# Mutating a nanobody against an HPt domain

The target was an HPt domain-containing protein from the Bacteroidota/Chlorobiota group: MKTPYNYKFINTEYLYGVSENNDFLKKIFSLFKEQVQTLKKELPEFLNTKNYEDLAELIHKAKSSISIFGMTEQAESLKLLEKDIRNSLNPETYKDRIFDFISDCENAVSEIKILENTLS

The starting binder was a 122-residue nanobody: EVQLQASGGGLVQAGGSLRLSCAASGSTLLVFGMAWYRQSPGKERELVAKSSYGSTEYADSVKGRFTISNDAAKNTVDLQMNSLKPEDTAVYYCNAEVAIVIGSWLTQEDVWGQGTQVTVSS

Predicted structure:
Amino acid sequence: MKTPYNYKFINTEYLYGVSENNDFLKKIFSLFKEQVQTLKKELPEFLNTKNYEDLAELIHKAKSSISIFGMTEQAESLKLLEKDIRNSLNPETYKDRIFDFISDCENAVSEIKILENTLS
Amino acid sequence: EVQLQASGGGLVQAGGSLRLSCAASGSTLLVFGMAWYRQSPGKERELVAKSSYGSTEYADSVKGRFTISNDAAKNTVDLQMNSLKPEDTAVYYCNAEVAIVIGSWLTQEDVWGQGTQVTVSS
């Protein structure tokens, strides 16, 4: 008697075509969890030290990684944030946008853990 | 370091057939889908056929004449082209959407093969 979960952050339809190998899926999930830990540590550090070049580059990498999980709204938000940072626009908005993104990543990890429990 | 190798182009008379093949190799965690695009001189590159996520998609101009097929075990995709017309003359490019690791990062990338010429004579 299992209740289906309503995934709000990851897109399980994107992952459907790749679910033929649960070991590969678990490896992809493990890599993403590690990357979220890196983002939680380094995004605030680069922001606080005003290292905008490395901040923009890390955001660019994060955008590519979350796209694998179909997180299209977050990817669009990161695209706009990266553009602002590289053009020195709206710096007073960066903190909230970065921490909102980190929160979304933590929620995505929680959904990934739920999805992992449905895999044999 | 993902590479796509395309083959099978050539010259054929109108009404004839060709089969294109493309294989992905290198350090790849997962191939989400593979596709064929084409580009005629003076035109933009256009999608011809795509196989991804357990589904297929065709450009309207090739429906019923072209068939895409894949072999997931070999990471290959073929395009069977039947009833060829002079309008099908183009350079055909294969494309793969992959998840790979670059610099310790899980990354989604589009990878492109070198083109193969298909020429359909009247």
């Amino acid at each position: 008697m299992k209740t289906p979960y309503n995934y709000k952050f990851i897109n399980t339809e994107y992952l459907y075509g790749v679910s033929e190998n649960n070991d590969f899926l678990k490896k992809i999930f493990s890599l993403f969890k590690e990357q979220v830990q890196t983002l939680k540590k380094e995004l605030p550090e680069f922001l606080n030290t005003k290292n905008y070049e490395d901040l923009a580059e890390l955001i660019h990498k994060a955008k590519s990684s979350i796209s694998i999980f179909g997180m299209t709204e977050q990817a669009e938000s990161l695209k706009l944030l990266e553009k602002d940072i590289r053009n020195s626009l709206n710096p007073e908005t960066y903190k909230d946008r970065i921490f909102d993104f980190i929160s979304d990543c933590e929620n995505a990890v929680s959904e990934i853990k739920i999805l992992e429990n449905t895999l044999s | 370091e993902v590479q796509l190798q395309a083959s099978g182009g050539g010259l054929v008379q109108a009404g004839g057939s060709l089969r294109l093949s493309c294989a992905a190799s290198g350090s790849t965690l997962l191939v989400f889908g593979m596709a064929w695009y084409r580009q005629s001189p003076g035109k933009e590159r256009e999608l011809v056929a795509k196989s991804s996520y357990g589904s297929t998609e065709y450009a309207d101009s090739v429906k019923g004449r072209f068939t895409i097929s894949n072999d997931a075990a070999k990471n290959t995709v073929d395009l069977q082209m039947n009833s060829l017309k002079p309008e099908d003359t183009a350079v055909y490019y294969c494309n793969a959407e992959v998840a790979i690791v670059i610099g310790s990062w899980l990354t989604q990338e589009d990878v492109w093969g070198q083109g193969t010429q298909v020429t359909v004579s009247s």

The site was almost entirely helical, spanning target residues E13 to L39 and L58 to I68 in patches. At the start, the binder's CDR3 laid W105 against target Q35, L39, L58 and K61, and L106 against target I28, I68 and F69. Binder L30 and F32 in CDR1 met target V18, while Y53 in CDR2 met target Y14.

Numbering is sequential along each chain, not an antibody scheme, and residues belong to the binder unless marked as the target's. All structures and binding outcomes here were computed, and none was checked by experiment.

## CDR3 along the target's helices

The first candidate, Y53M+W105D+L106R, had weaker predicted binding than the start and yielded no reliable pose. It put charges where W105 and L106 had met largely nonpolar surface, which is usually costly, and removed the ring that rested on target Y14. Any of these could have mattered.

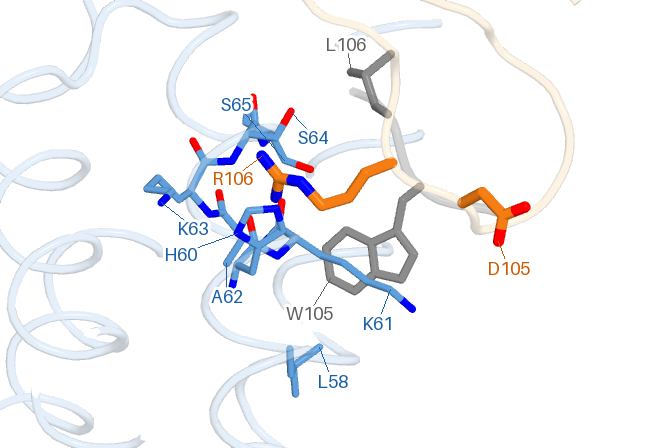
W105D and L106R laid onto the earlier pose near target L58, K61 and S65, with old side chains gray, new ones orange and target residues blue. Dashes in these pictures mark polar contacts in a single prediction; a bond that most other predictions lack is treated as absent in the text.

With T107S+Q108R, computed binding went up, and this became the running best. T107 had only grazed the target, whereas S107 hydrogen-bonded to target S64. R108 kept the glutamine's contacts with target S64 and I68, packed against target Y14 and S67, and added hydrogen bonds to all of these but I68. Arginine's long, polar-tipped chain plausibly suited this mixed surface, though the two mutations were not separated.

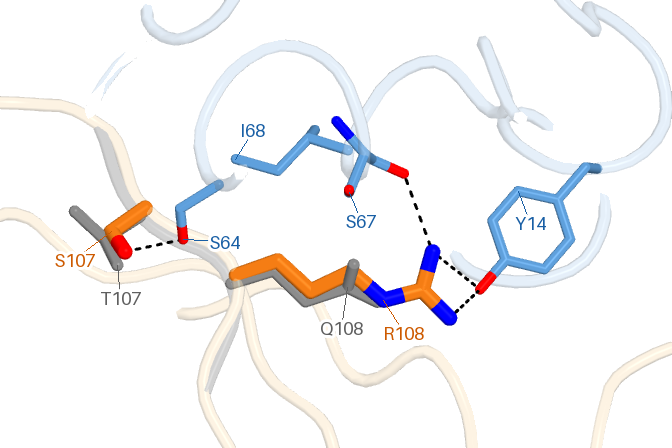
Q108R and T107S with target Y14, S64, S67 and I68.

S107W left predicted affinity about the same and was not kept. The indole lay against target H60, K61 and S64, but the serine's hydrogen bond disappeared, as did a backbone-to-backbone bond between R108 and target S64. The gains and losses may have cancelled.

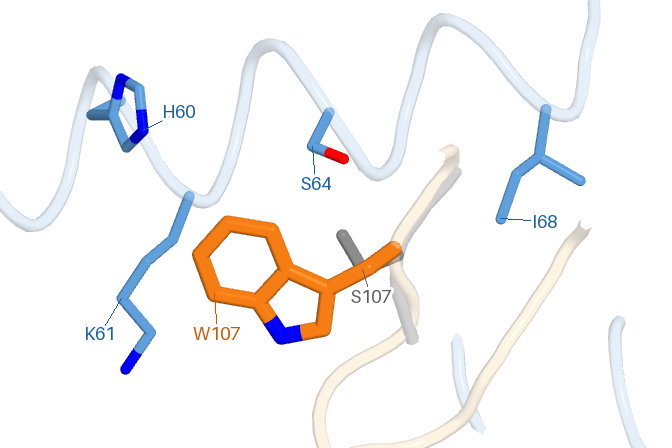
S107W beside target H60, K61 and S64.

The modelled interaction got stronger with T28P+G54R+S107W, and all three were carried forward. W107 made the same trade as before, while W105 gained contact with target T38 and hydrogen bonds to target S65 and the K61 backbone. P28, like the threonine, only brushed target F24, and R54 just reached target E13. Since S107W alone had been neutral, the gain presumably needed at least one of the others, perhaps through loop shape.

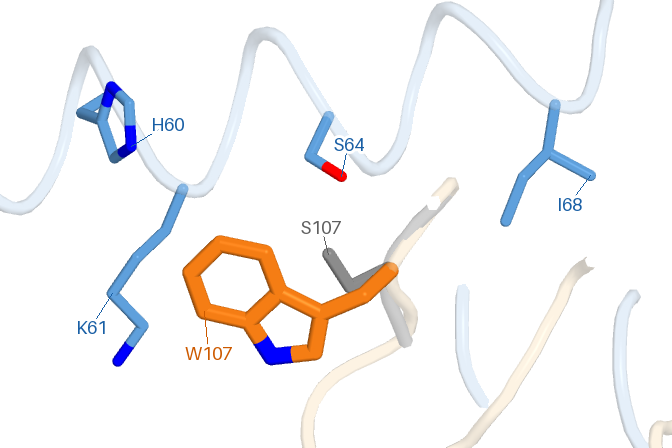
S107W with target H60, K61, S64 and I68.

## CDR3 and its neighboring loops

For P28V+R54K+W105S, predicted binding was far weaker, and the complex could not be modelled with confidence. P28 and R54 had been peripheral, while W105 had both packed extensively and formed hydrogen bonds. Serine cannot fill that space, making it the likeliest cause among the three.

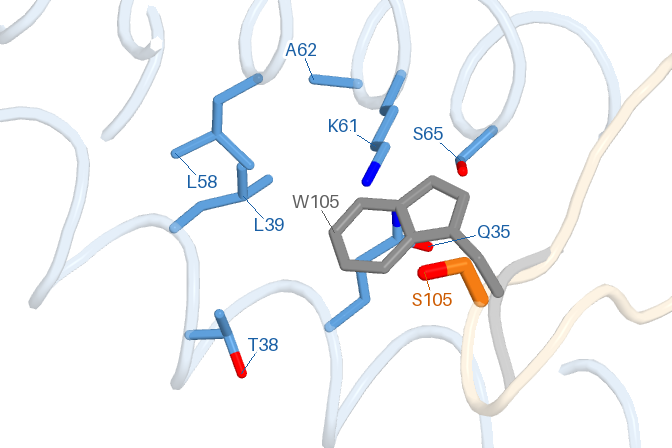
W105S among target Q35, L39, L58, K61 and S65.

E97D raised computed binding and joined the running best. Neither the glutamate nor the shorter aspartate touched the target consistently, so the contacts do not explain this gain. An indirect effect on the base of CDR3 is possible.

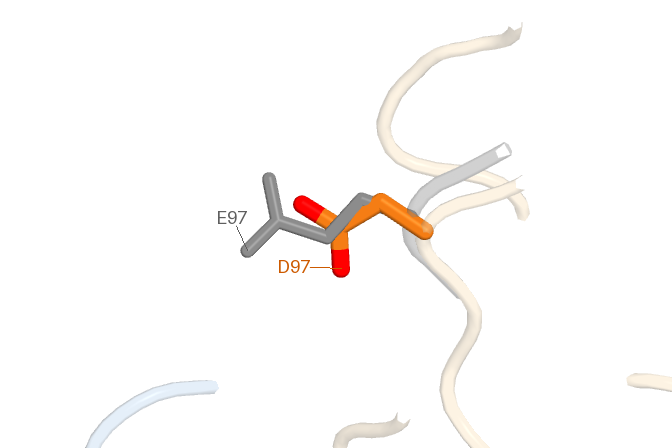
E97D, with no target residue close enough to be drawn.

Predicted affinity was much lower for Y53R+W105F, which had no dependable pose. Phenylalanine is aromatic but smaller than tryptophan, and it lacks the ring NH that can donate a hydrogen bond. Aromatic character alone may not have sufficed, but Y53, by now resting on target G17, had also been swapped for a flexible, charged residue.

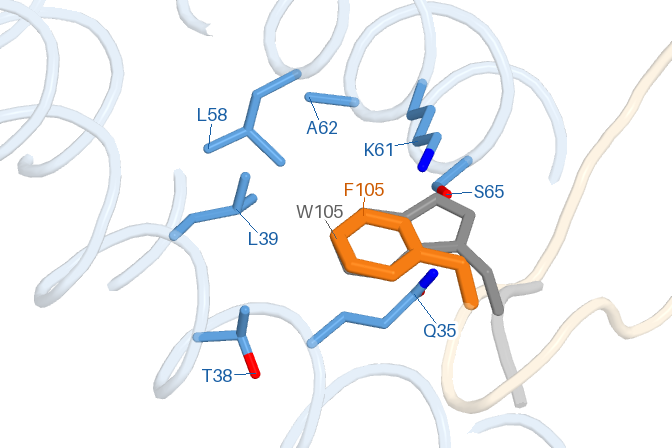
W105F among target Q35, L39, L58, K61 and S65.

Y53V+L106T made the modelled interaction much weaker, again without a settled pose. L106 had been nestled among target I28, L31, F32, Q35 and I68, with its backbone bonded to target Q35 and S65. A shorter, more polar threonine would probably fill that greasy hollow poorly, and valine could not offer tyrosine's flat face to target G17.

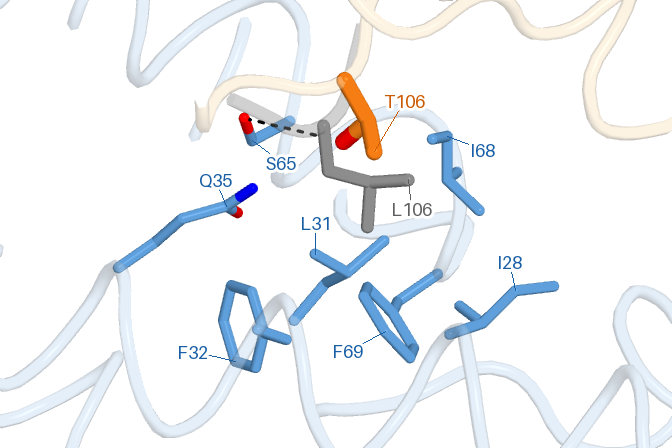
L106T with target I28, L31, F32, Q35 and I68.

Computed binding fell sharply with P28L+V101T+R108Y, and no trustworthy pose emerged. P28 and V101 had only skimmed target F24 and L31, respectively. R108 had more to lose, and a rigid tyrosine may have been unable to reproduce its hydrogen bonds to target Y14 and the S67 backbone.

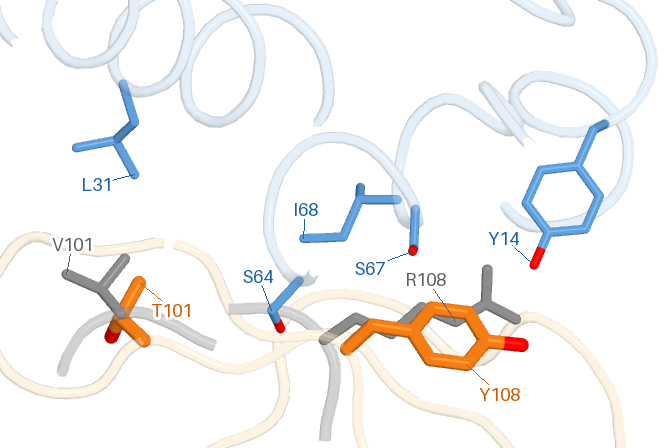
R108Y and V101T near target Y14, L31, S64, S67 and I68.

The candidate P28R+L30T+Y53R was predicted to bind far more weakly, and its placement was uncertain. It shortened L30, which had packed against target V18, S19 and I28, and put arginines at the contacts with target F24 and G17. CDR3 was unchanged, which suggests that it could not hold the pose regardless of the other loops.

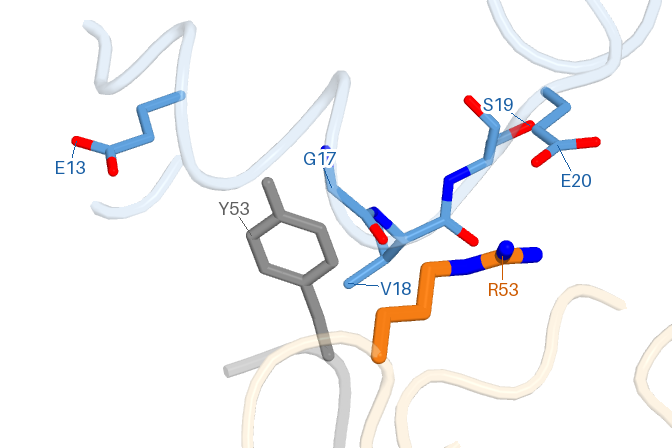
Y53R laid onto the earlier pose near target E13, G17 and V18.

W105G+R108A brought a large drop in predicted affinity and left the binder without a convincing pose. Glycine removed the indole beside target L39, L58 and K61, and alanine removed the arginine's reach to target Y14 and S67. Both side-chain losses probably hurt, in unknown proportions.

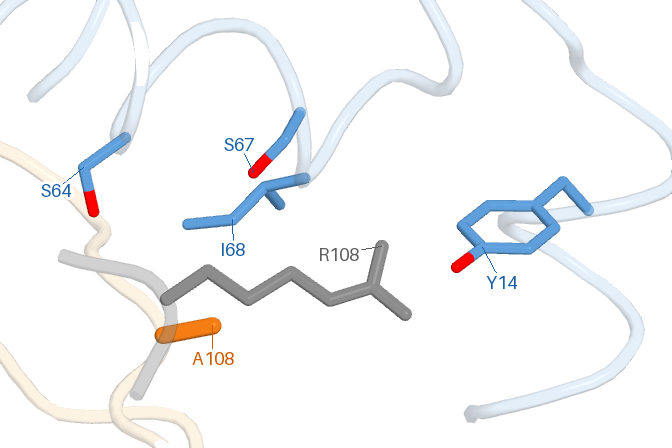
R108A laid onto the earlier pose with target Y14, S64, S67 and I68.

## Around the target's F24 and I28

With L29F+L30R, the modelled interaction got far weaker, although a pose was retained. L29 had packed against target K27 and I28, but F29 made no lasting contact. R30 lay against target F24, giving up the leucine's contacts with target V18, S19 and I28. New contacts elsewhere, including a hydrogen bond from D97 to target Y14, apparently did not make up for the lost aliphatic packing.

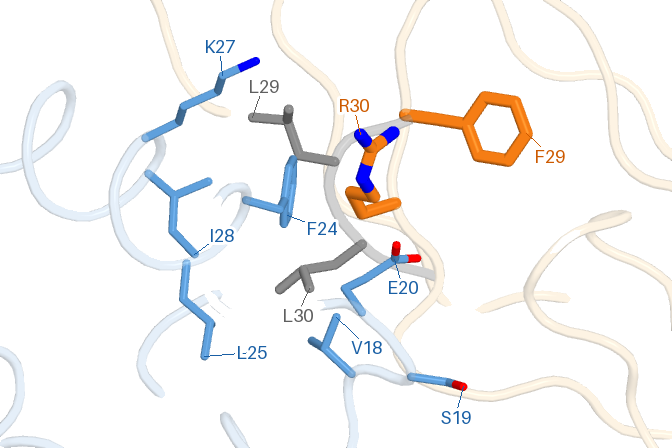
L30R and L29F near target V18, F24, K27 and I28.

L29M+S104G gave stronger predicted binding and became the running best. M29 only brushed target N22 and F24, giving up the leucine's packing, and G104 was as marginal at target Q35 as the serine had been. The gains were nearby: P28 and L30 packed against target F24, and V101 against target L31, although L106 lost target I68. The more flexible residues may have let the loops settle differently.

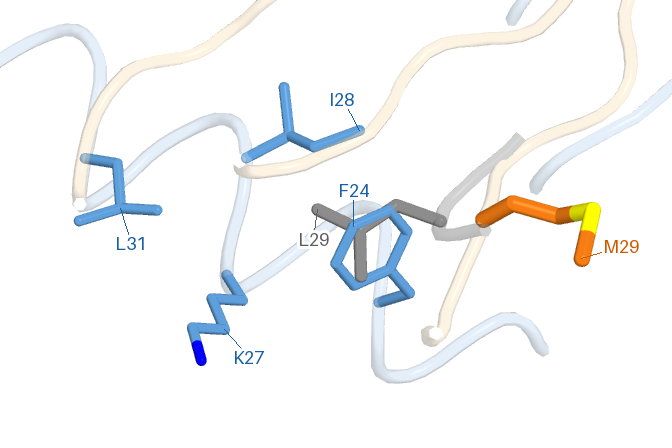
L29M near target F24, K27, I28 and L31.

A99L on its own sent computed binding steeply down. Leucine touched target I68 just as alanine had, but the surrounding contacts shifted. L30 lost target I28, F32 lost target I68, and W105 lost its hydrogen bond to the target K61 backbone. Despite some new contacts, including F32 with target L15, the extra bulk seems to have pushed the binder out of its fit.

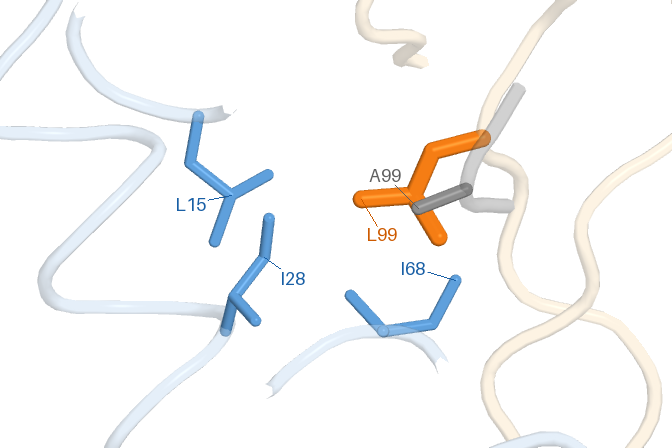
A99L with target L15, I28 and I68.

Predicted affinity was essentially unchanged by G33S+V98I+V101I, so the running best stayed. Positions 33 and 98 had no regular target contact before or after. I101 kept the valine's packing on target F24 and L31 and also reached target K27, suggesting room for a slightly larger side chain but no evident benefit.

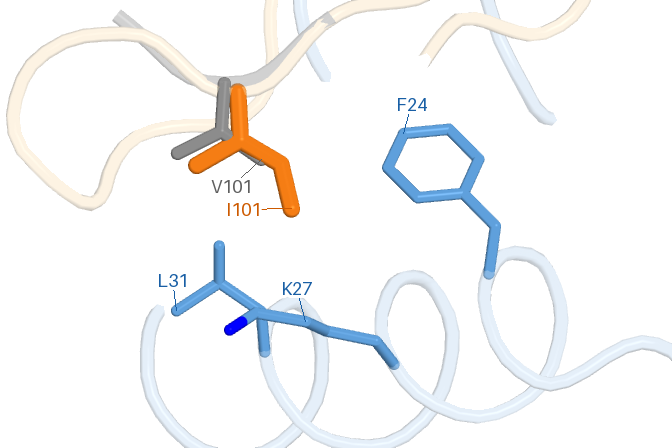
V101I beside target F24, K27 and L31.

M29F+S55G weakened the modelled interaction and was dropped. F29 grazed target F24 but no longer target N22, position 55 stayed out of contact, and L106 regained target I68. These small shifts do not explain the decline well. Both candidates with F29 lost ground, though each carried another mutation.

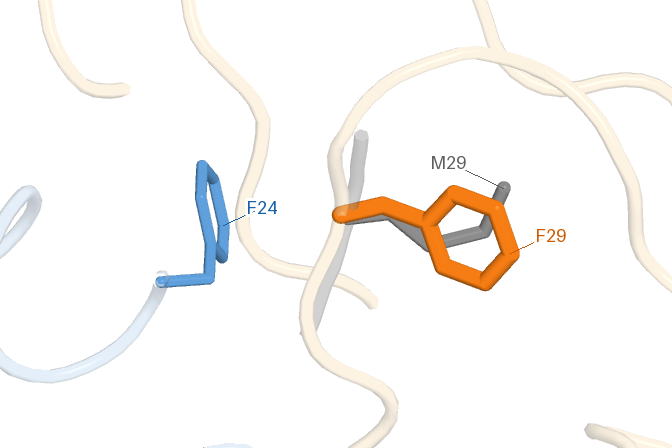
M29F beside target F24.

## What the predictions favor at this site

The best design overall carried T28P+L29M+G54R+E97D+S104G+T107W+Q108R. It had a confidently modelled interface and far stronger predicted binding than the start.

Its sequence was: EVQLQASGGGLVQAGGSLRLSCAASGSPMLVFGMAWYRQSPGKERELVAKSSYRSTEYADSVKGRFTISNDAAKNTVDLQMNSLKPEDTAVYYCNADVAIVIGGWLWREDVWGQGTQVTVSS

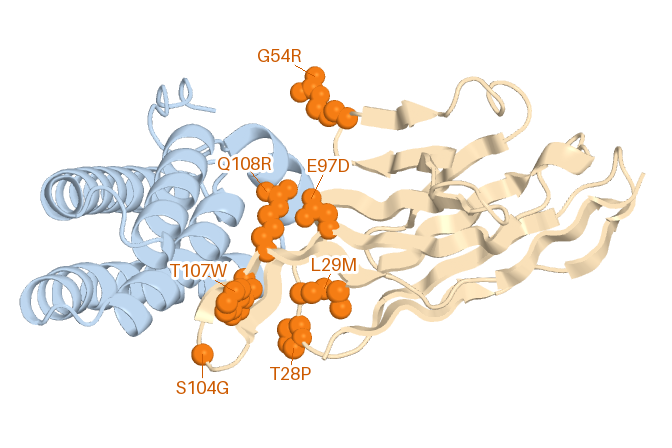
The whole final complex, with the target pale blue, the binder pale orange and side chains that differ from the start as orange spheres.

The predictions favored an interface centered on CDR3. That meant tryptophan at 105, packing against target Q35, L39, L58 and K61 while forming hydrogen bonds, and leucine at 106 among target I28, L31 and F32. Arginine at 108 suited the surface around target S64, S67 and I68. Position 107 accepted serine or tryptophan, while 99 favored a small alanine against target I68.

Around this core, the models favored nonpolar packing: P28 and V101 on target F24, L30 on target V18, F24 and I28, F32 on target Y14 and I68, and Y53 on target G17. Aspartate at 97 helped without a steady contact.

The clearest thing to avoid was extra bulk at 99. Predicted binding also fell whenever L30, Y53, W105, L106 or R108 was replaced, mostly by smaller or charged residues, and whenever phenylalanine was placed at 29. Those mutations always came in groups, so the warning for any single position is less certain.